# Nanobody substitutions against a thioredoxin domain-containing protein

Target, a thioredoxin domain-containing protein from Pseudomonadota (possibly one domain of it): MVRMNTPEASLGFKAPPFSIEFGGSMYSLSSVAGPSGTLVMFICNHCPYVKQIVRQLSKDVKLMQERGIGVVAVMPNDVSSYPEDSPEKMADFAQEYGFSFPYIYDADQRIAASYGAVCTPDFFGFDRNLELQYRGQFIDLASGTHDLLDAMLEIAGGRKVSRKQKPSIGCSIKWK

Starting binder, a nanobody (VHH): EVQLVESGGGLVQAGGSLRLSCVASGIILSETSMAWYRQPPGNERDWVATIVEDKKFYADSVKGRFTVSRDNAKNTLYLQMNSLEPEDTATYYCWDYNNAIWGQGTLVTVSS

Modelled complex:
Amino acid sequence: MVRMNTPEASLGFKAPPFSIEFGGSMYSLSSVAGPSGTLVMFICNHCPYVKQIVRQLSKDVKLMQERGIGVVAVMPNDVSSYPEDSPEKMADFAQEYGFSFPYIYDADQRIAASYGAVCTPDFFGFDRNLELQYRGQFIDLASGTHDLLDAMLEIAGGRKVSRKQKPSIGCSIKWK
Amino acid sequence: EVQLVESGGGLVQAGGSLRLSCVASGIILSETSMAWYRQPPGNERDWVATIVEDKKFYADSVKGRFTVSRDNAKNTLYLQMNSLEPEDTATYYCWDYNNAIWGQGTLVTVSS
Repeated sequence: MVRMNTPEASLGFKAPPFSIEFGGSMYSLSSVAGPSGTLVMFICNHCPYVKQIVRQLSKDVKLMQERGIGVVAVMPNDVSSYPEDSPEKMADFAQEYGFSFPYIYDADQRIAASYGAVCTPDFFGFDRNLELQYRGQFIDLASGTHDLLDAMLEIAGGRKVSRKQKPSIGCSIKWK
Repeated sequence: EVQLVESGGGLVQAGGSLRLSCVASGIILSETSMAWYRQPPGNERDWVATIVEDKKFYADSVKGRFTVSRDNAKNTLYLQMNSLEPEDTATYYCWDYNNAIWGQGTLVTVSS
């Protein structure tokens, strides 16, 4: 398992579209996007960095959704190398932590590739025009500040993200 | 200073081929994730292809026709474009995911 920091956000990067069938449903960027903004996040079940935050992440996302943020979580890993990340285990994980958003399997890894995701967790906060306004950590452990939540609420209000965006730290994506 | 410079664009007839180059300086290209994007006239930038480690990924609209590759000795990313269609007309950009930097772009015009 390789620890990895996300790069600095390229503000204004347009969200790449996607369309994928998973679990009998069709998911696309347009179907998951929200009227006030969109959060696309790359997570997996096995990563300790995701596990440390996932309970609070689930709670914070509900607050974002109340403000009109659409949310999708994408599992990008090669499941043959990490069977804990299998679609069956993804369903168990989502149920355990009460996900209020789709958690989809990027089986051919094209979503992760087109977004330039590097690790789990990796968070992409887009405004209502689907332009990147936040890419950084979920929470500042030193201060206890919920960096992602604060940024997404600013985005939902049509405001510029006011805080310096510190890298997310996670497990490197397992490419096939 | 990180810099990406695209070249190889031009006018080509439908069915033709072009090879685009993106020369990188200030980074080691083989150590970063790189992509090609394109911006059709009057439209947003669209993802075309990504290379990460030794894995290559393509948008559905170009799969089977375009190939991304790199030459580590020349620190250069390539996009080989075959069976070009008028819908491929766009300014093509290379993108460095790690440094969050674009090149200046090279125009490809495909005439019918």

The site comprises a helical stretch of the target from Arg110 to Tyr115, the loop residues flanking it, an N-terminal loop bearing Ser10 and Phe13, and Trp175 and Lys176 at the end of the chain. The binder meets it with CDR2, CDR3 and the framework residues Tyr37, Trp47 and Asp60. Numbering is sequential along each chain and follows no antibody scheme.

All structures and binding effects are model predictions, and experiments could show otherwise. Each mutant is built from and compared with the reference, the best design up to that point.

## Val52Phe, Tyr58His and Tyr97Asp

With Val52Phe, Tyr58His and Tyr97Asp, the binder is predicted to hold the target less firmly. In the reference, Val52 rests against target Trp175, the backbone of Tyr58 hydrogen-bonds to target Arg110, and Tyr97 hydrogen-bonds to the backbone of target Ala113 and Ser114. The mutant has no reliably modelled binding mode, and the loss cannot be assigned to any one substitution. None is kept.

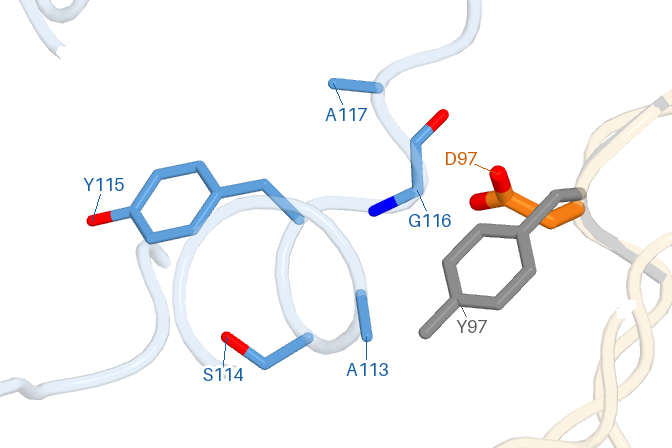
Tyr97Asp laid onto the reference pose near target Ala113 to Ala117, with the old side chain gray, the new one orange and target residues blue. Here and below, any dashes link polar atoms that lie close in one sampled model; the text follows the consensus of the predictions, so the two can differ.

## Ser33Phe

Ser33Phe is classified as affinity-enhancing in the predictions. Ser33, in CDR1, has no persistent contact with the target, whereas the phenyl ring reaches target Gly116, Val118 and Trp175. The gain probably comes from covering nonpolar surface that serine is too short to reach. This mutant becomes the reference.

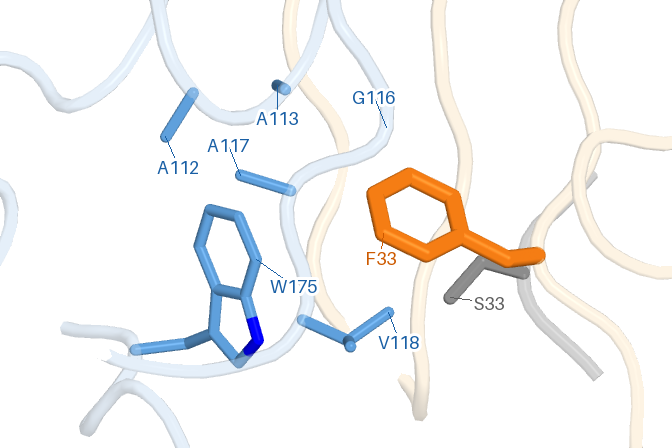
Ser33Phe with target Ala113, Gly116, Val118 and Trp175.

## Val52Ile

With Val52Ile, the predicted hold of the binder on the target loosens. Valine at this CDR2 position lies against target Trp175, and isoleucine adds only one carbon, yet the mutant cannot be placed on the target with confidence. Space beside the indole ring may be tight, though no dependable structure confirms this. Val52 stays.

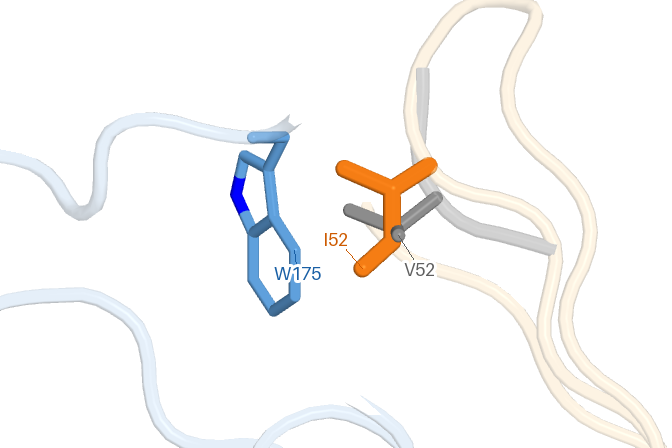
Val52Ile beside target Trp175.

## Thr50Ser

With Thr50Ser, the binder is expected to grip the target more firmly. In CDR2, serine lacks the methyl group of threonine but still touches target Ala113 and hydrogen-bonds to its backbone. Elsewhere, binder Phe33 loses contact with target Val118. The methyl evidently is dispensable, but the contacts do not explain the gain. Ser50 is carried forward.

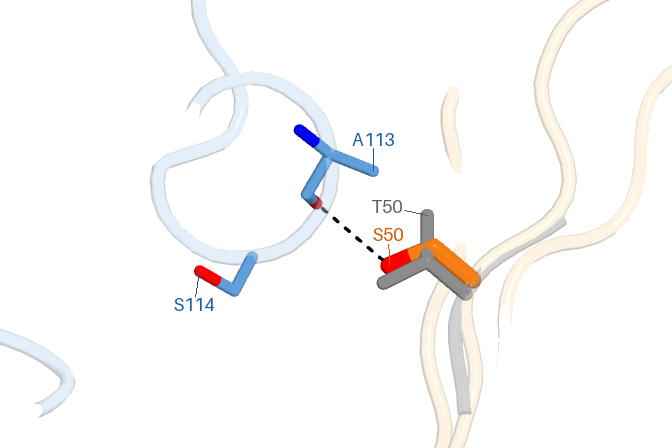
Thr50Ser beside target Ala113 and Ser114.

## Tyr97Asn

The predictions class Tyr97Asn as strongly affinity-enhancing. Tyr97, in CDR3, spreads over target Phe13, Ser114, Tyr115 and Gly116 and hydrogen-bonds to the backbone of Ala113 and Ser114. Asparagine touches only Gly116 and bonds to its backbone. Glycine leaves the main chain accessible, and a compact amide may fit there more easily than a bulky ring, even though it covers less surface. The mutant is the new reference.

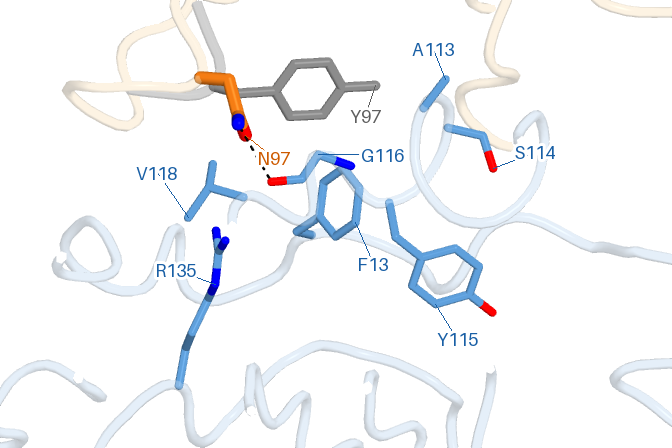
Tyr97Asn with target Phe13, Ala113 to Gly116, Val118 and Arg135.

## Lys55Thr

With Lys55Thr, the modelled hold loosens sharply. Binder Lys55, in CDR2, lies against target Lys176, and threonine replaces that packing with a hydrogen bond to the Lys176 backbone. Binder Ser50 also stops packing against target Ala113, and binder Ala100 leaves target Ser10. The new bond apparently does not compensate for losing the long, positively charged side chain. Lys55 is retained.

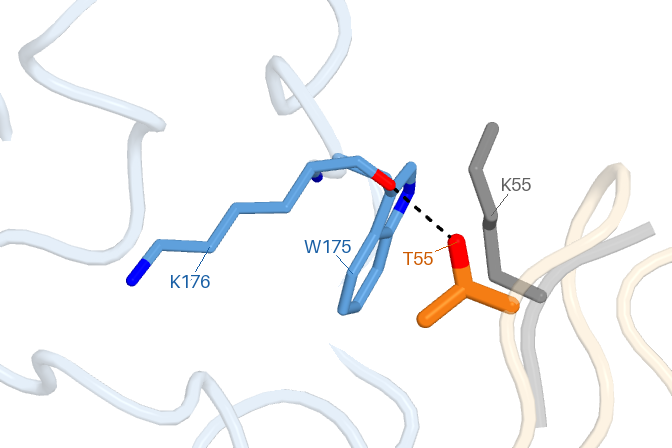
Lys55Thr near target Trp175 and Lys176.

## Leu29Ile, Lys56Thr and Trp95Leu

With Leu29Ile, Lys56Thr and Trp95Leu, the binder is computed to hold the target more firmly. Positions 29 (CDR1) and 56 (CDR2) make no lasting target contact before or after, and Leu95 (CDR3) gives up the tryptophan's glancing contact with target Ser10.

Other residues adjust. Binder Phe57 gains contact with target Arg110, binder Ala100 moves from target Ser10 to Pro7, and binder Ser50 packs less against target Ala113. Binder Glu44 comes near the like-charged target Glu131. The benefit seems indirect and cannot be credited to a single substitution. All three enter the reference.

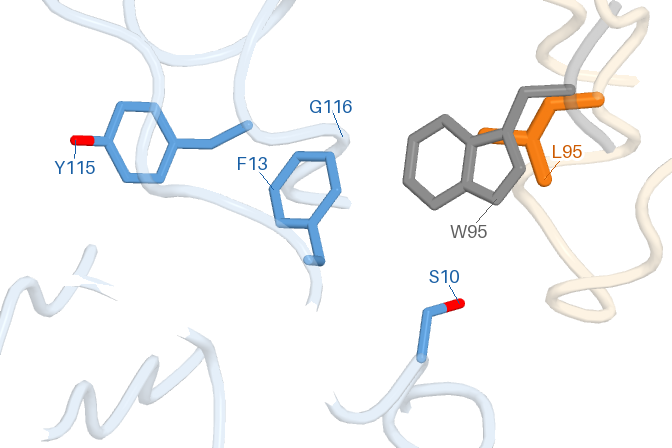
Trp95Leu with target Ser10, Phe13, Tyr115 and Gly116.

## Lys55Glu

Lys55Glu is classified as strongly affinity-reducing by prediction. Glutamate loses the lysine's contact with target Lys176 and finds no stable partner. The binder shifts on the target, parting its Phe57 from target Arg110 and its Ala100 from target Pro7. Placing an opposite charge near Lys176 thus brings no salt bridge. Together with the threonine result, this suggests that the reach or positive charge of lysine matters here. The reference is unchanged.

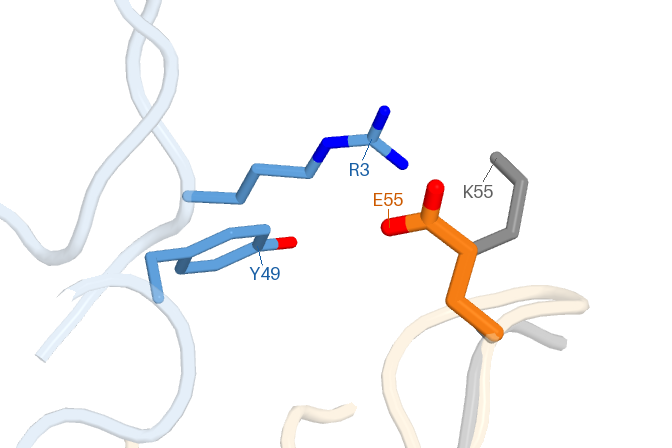
Lys55Glu, with the old binder laid onto the new pose, near target Arg3 and Tyr49.

## Val52Lys

With Val52Lys, the predicted hold slackens greatly. Lysine still touches target Trp175, and binder Trp102 gains contact with target Phe13. However, binder Phe33 leaves target Gly116, Phe57 leaves target Arg110, and Ser50 loses its hydrogen bond to target Ala113. As with isoleucine, a side chain larger than valine may fit poorly, and the charge could add to the cost. The substitution is discarded.

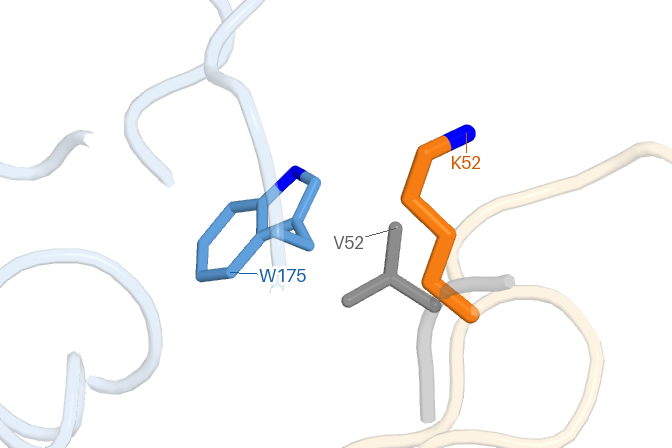
Val52Lys beside target Trp175.

## Asn97Asp

With Asn97Asp, the binder is expected to hold the target much less firmly. Aspartate remains against target Gly116 but no longer hydrogen-bonds to its backbone. Binder Phe33 and Ser50 lose, respectively, their packing and hydrogen bond with target Ala113, and binder Glu44 moves away from target Glu131. Aspartate matches asparagine in size but is charged and cannot donate a side-chain hydrogen bond, which plausibly accounts for the loss. Asn97 stays.

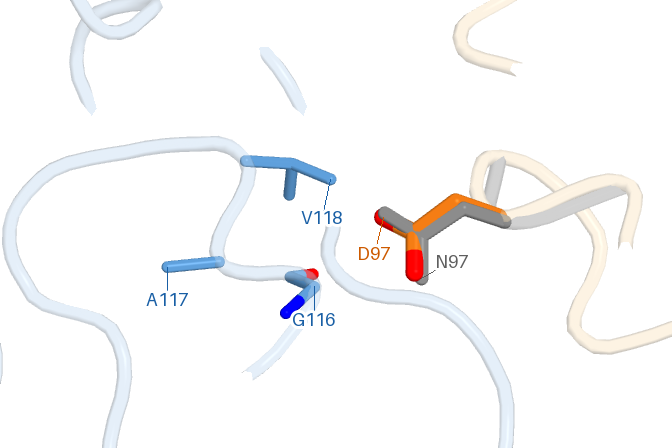
Asn97Asp with target Gly116, Ala117 and Val118.

## Phe57Asn

Phe57Asn falls in the strongly affinity-reducing class of predictions. The CDR2 phenyl ring spans target Gln109, Arg110, Ala113 and Trp175, linking the helix to the end of the chain. With asparagine, no trustworthy complex emerges. A small polar group probably cannot replace so broad a packing surface. Phe57 is kept.

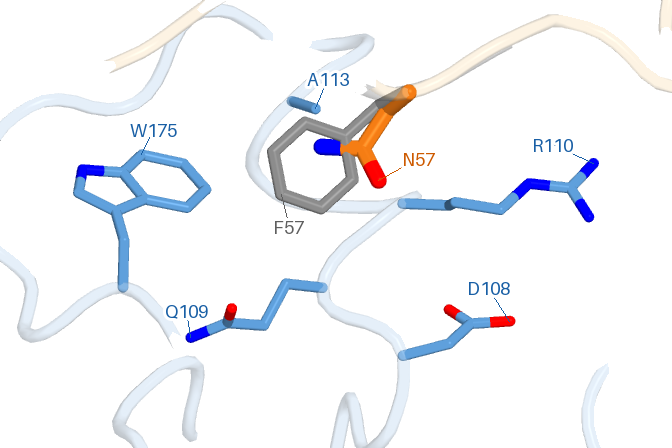
Phe57Asn laid onto the reference pose, with target Asp108, Gln109, Arg110, Ala113 and Trp175.

## Phe33Leu

With Phe33Leu, the computed hold loosens. Phenylalanine covers target Ala113, Gly116 and Trp175, whereas leucine reaches only Trp175. Binder Asn98 gains contact with target Val118, but binder Tyr37, Ser50 and Trp102 lose their hydrogen bonds to target Ser114, Ala113 and Ser10, respectively. Since serine also fares worse than phenylalanine, the position seems to need the breadth of a ring as well as nonpolar character. Phe33 remains.

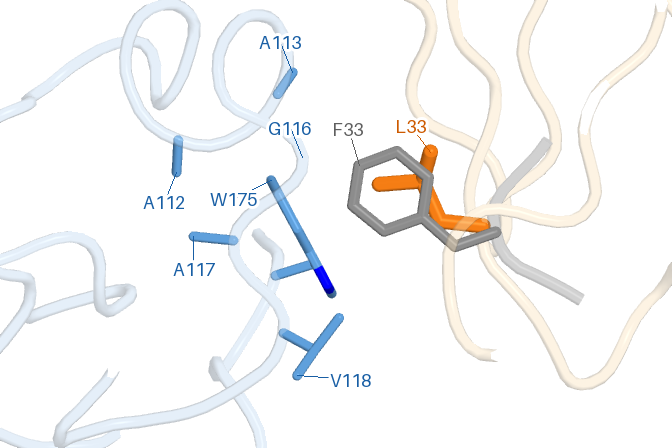
Phe33Leu with target Ala113, Gly116, Val118 and Trp175.

## Asn97Tyr

With the reversion Asn97Tyr, the binder is predicted to hold the target less firmly. Tyrosine trades the hydrogen bond to target Gly116 for its former bonds to the backbone of Ala113 and Ser114, and lies against Tyr115 and Gly116. Binder Ser50 regains packing with target Ala113, and binder Ala100 returns from target Pro7 to Ser10. Wider contact again fails to outweigh what appears to be the better fit of the amide. Asn97 is retained.

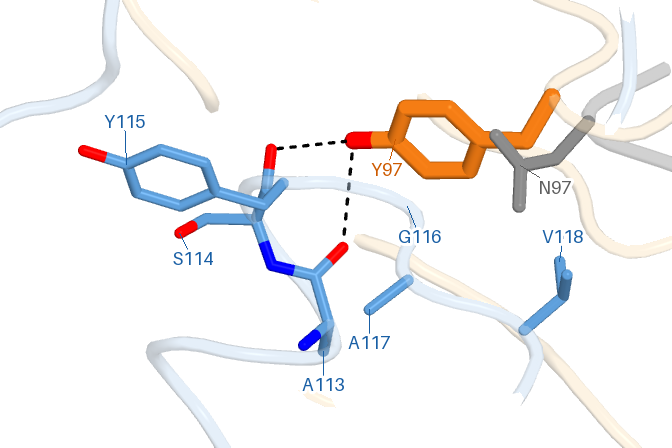
Asn97Tyr with target Ala113 to Val118.

## Phe57Tyr

Phe57Tyr is classified as roughly affinity-neutral in the predictions. The ring keeps its contacts with target Gln109, Arg110, Ala113 and Trp175, and tyrosine adds hydrogen bonds to Gln109 and the backbone of Lys176. These may merely replace bonds to water, leaving the ring as the main contributor. The reference keeps Phe57.

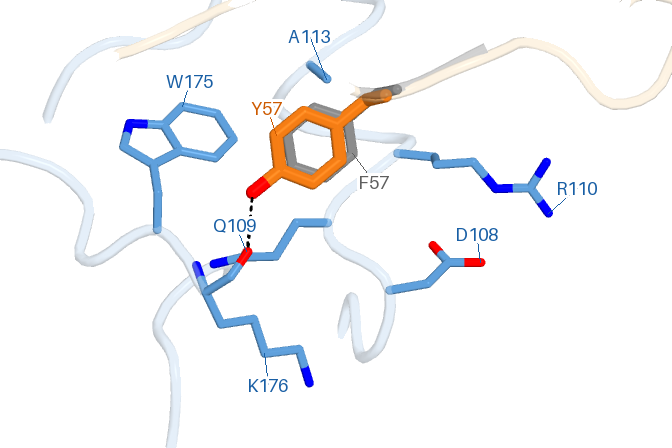
Phe57Tyr with target Gln109, Arg110, Ala113, Trp175 and Lys176.

## Tyr58Asn

With Tyr58Asn, the modelled hold is essentially unchanged. This CDR2 residue hydrogen-bonds to target Arg110 through its own backbone, and asparagine does the same, which likely explains why the side chain matters little. The substitution is not adopted.

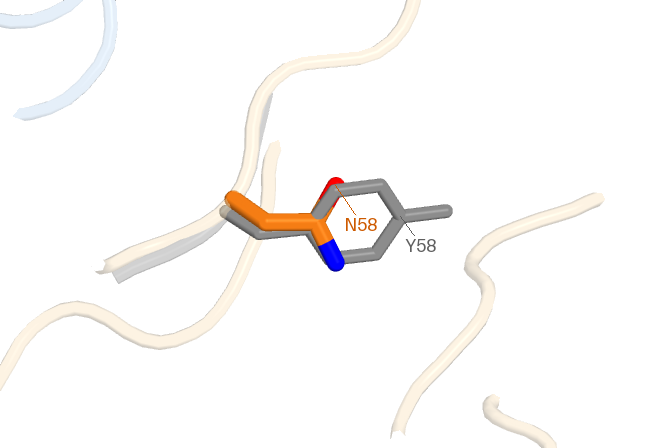
Tyr58Asn, with no target residue close enough to be drawn.

## The resulting design

The best design carries Leu29Ile, Ser33Phe, Thr50Ser, Lys56Thr, Trp95Leu and Tyr97Asn. It is predicted to bind far better than the starting nanobody, and its interface is modelled with confidence.

Final sequence: EVQLVESGGGLVQAGGSLRLSCVASGIIISETFMAWYRQPPGNERDWVASIVEDKTFYADSVKGRFTVSRDNAKNTLYLQMNSLEPEDTATYYCLDNNNAIWGQGTLVTVSS

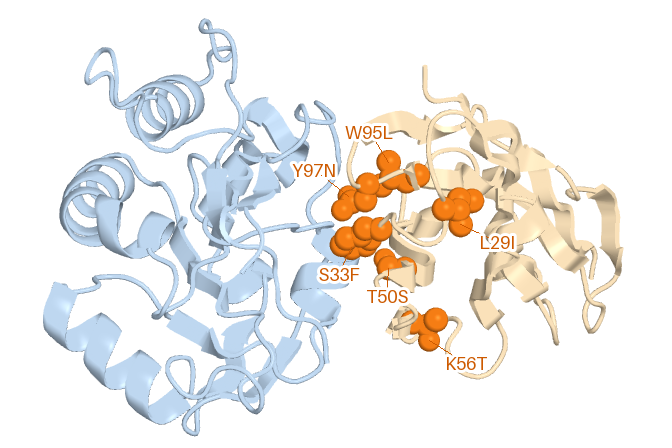
The final complex, with the target pale blue, the binder pale orange and side chains that differ from the start as orange spheres.

## What the predictions favor

The predictions favor aromatic rings at binder positions 33 and 57, both covering target Ala113 and Trp175, with phenylalanine at 33 and either phenylalanine or tyrosine at 57. They prefer a compact valine at 52 against Trp175 and a lysine at 55 alongside target Lys176. Small, neutral hydrogen-bonding residues suit the accessible target backbone: Ser50 at Ala113 and Asn97 at Gly116.

The framework completes the interface, although these positions are not varied. Binder Tyr37 touches target Phe13 and bonds to the Ser114 backbone, Trp47 lies on the helix, and Asp60 forms a salt bridge with target Arg110. Position 58 contributes through its backbone and tolerates asparagine.

The predictions disfavor enlarging position 52, replacing the rings at 33 or 57 with smaller groups, threonine or glutamate at 55, and aspartate or tyrosine at 97. An added hydrogen bond or a wider footprint does not by itself improve predicted binding at this site.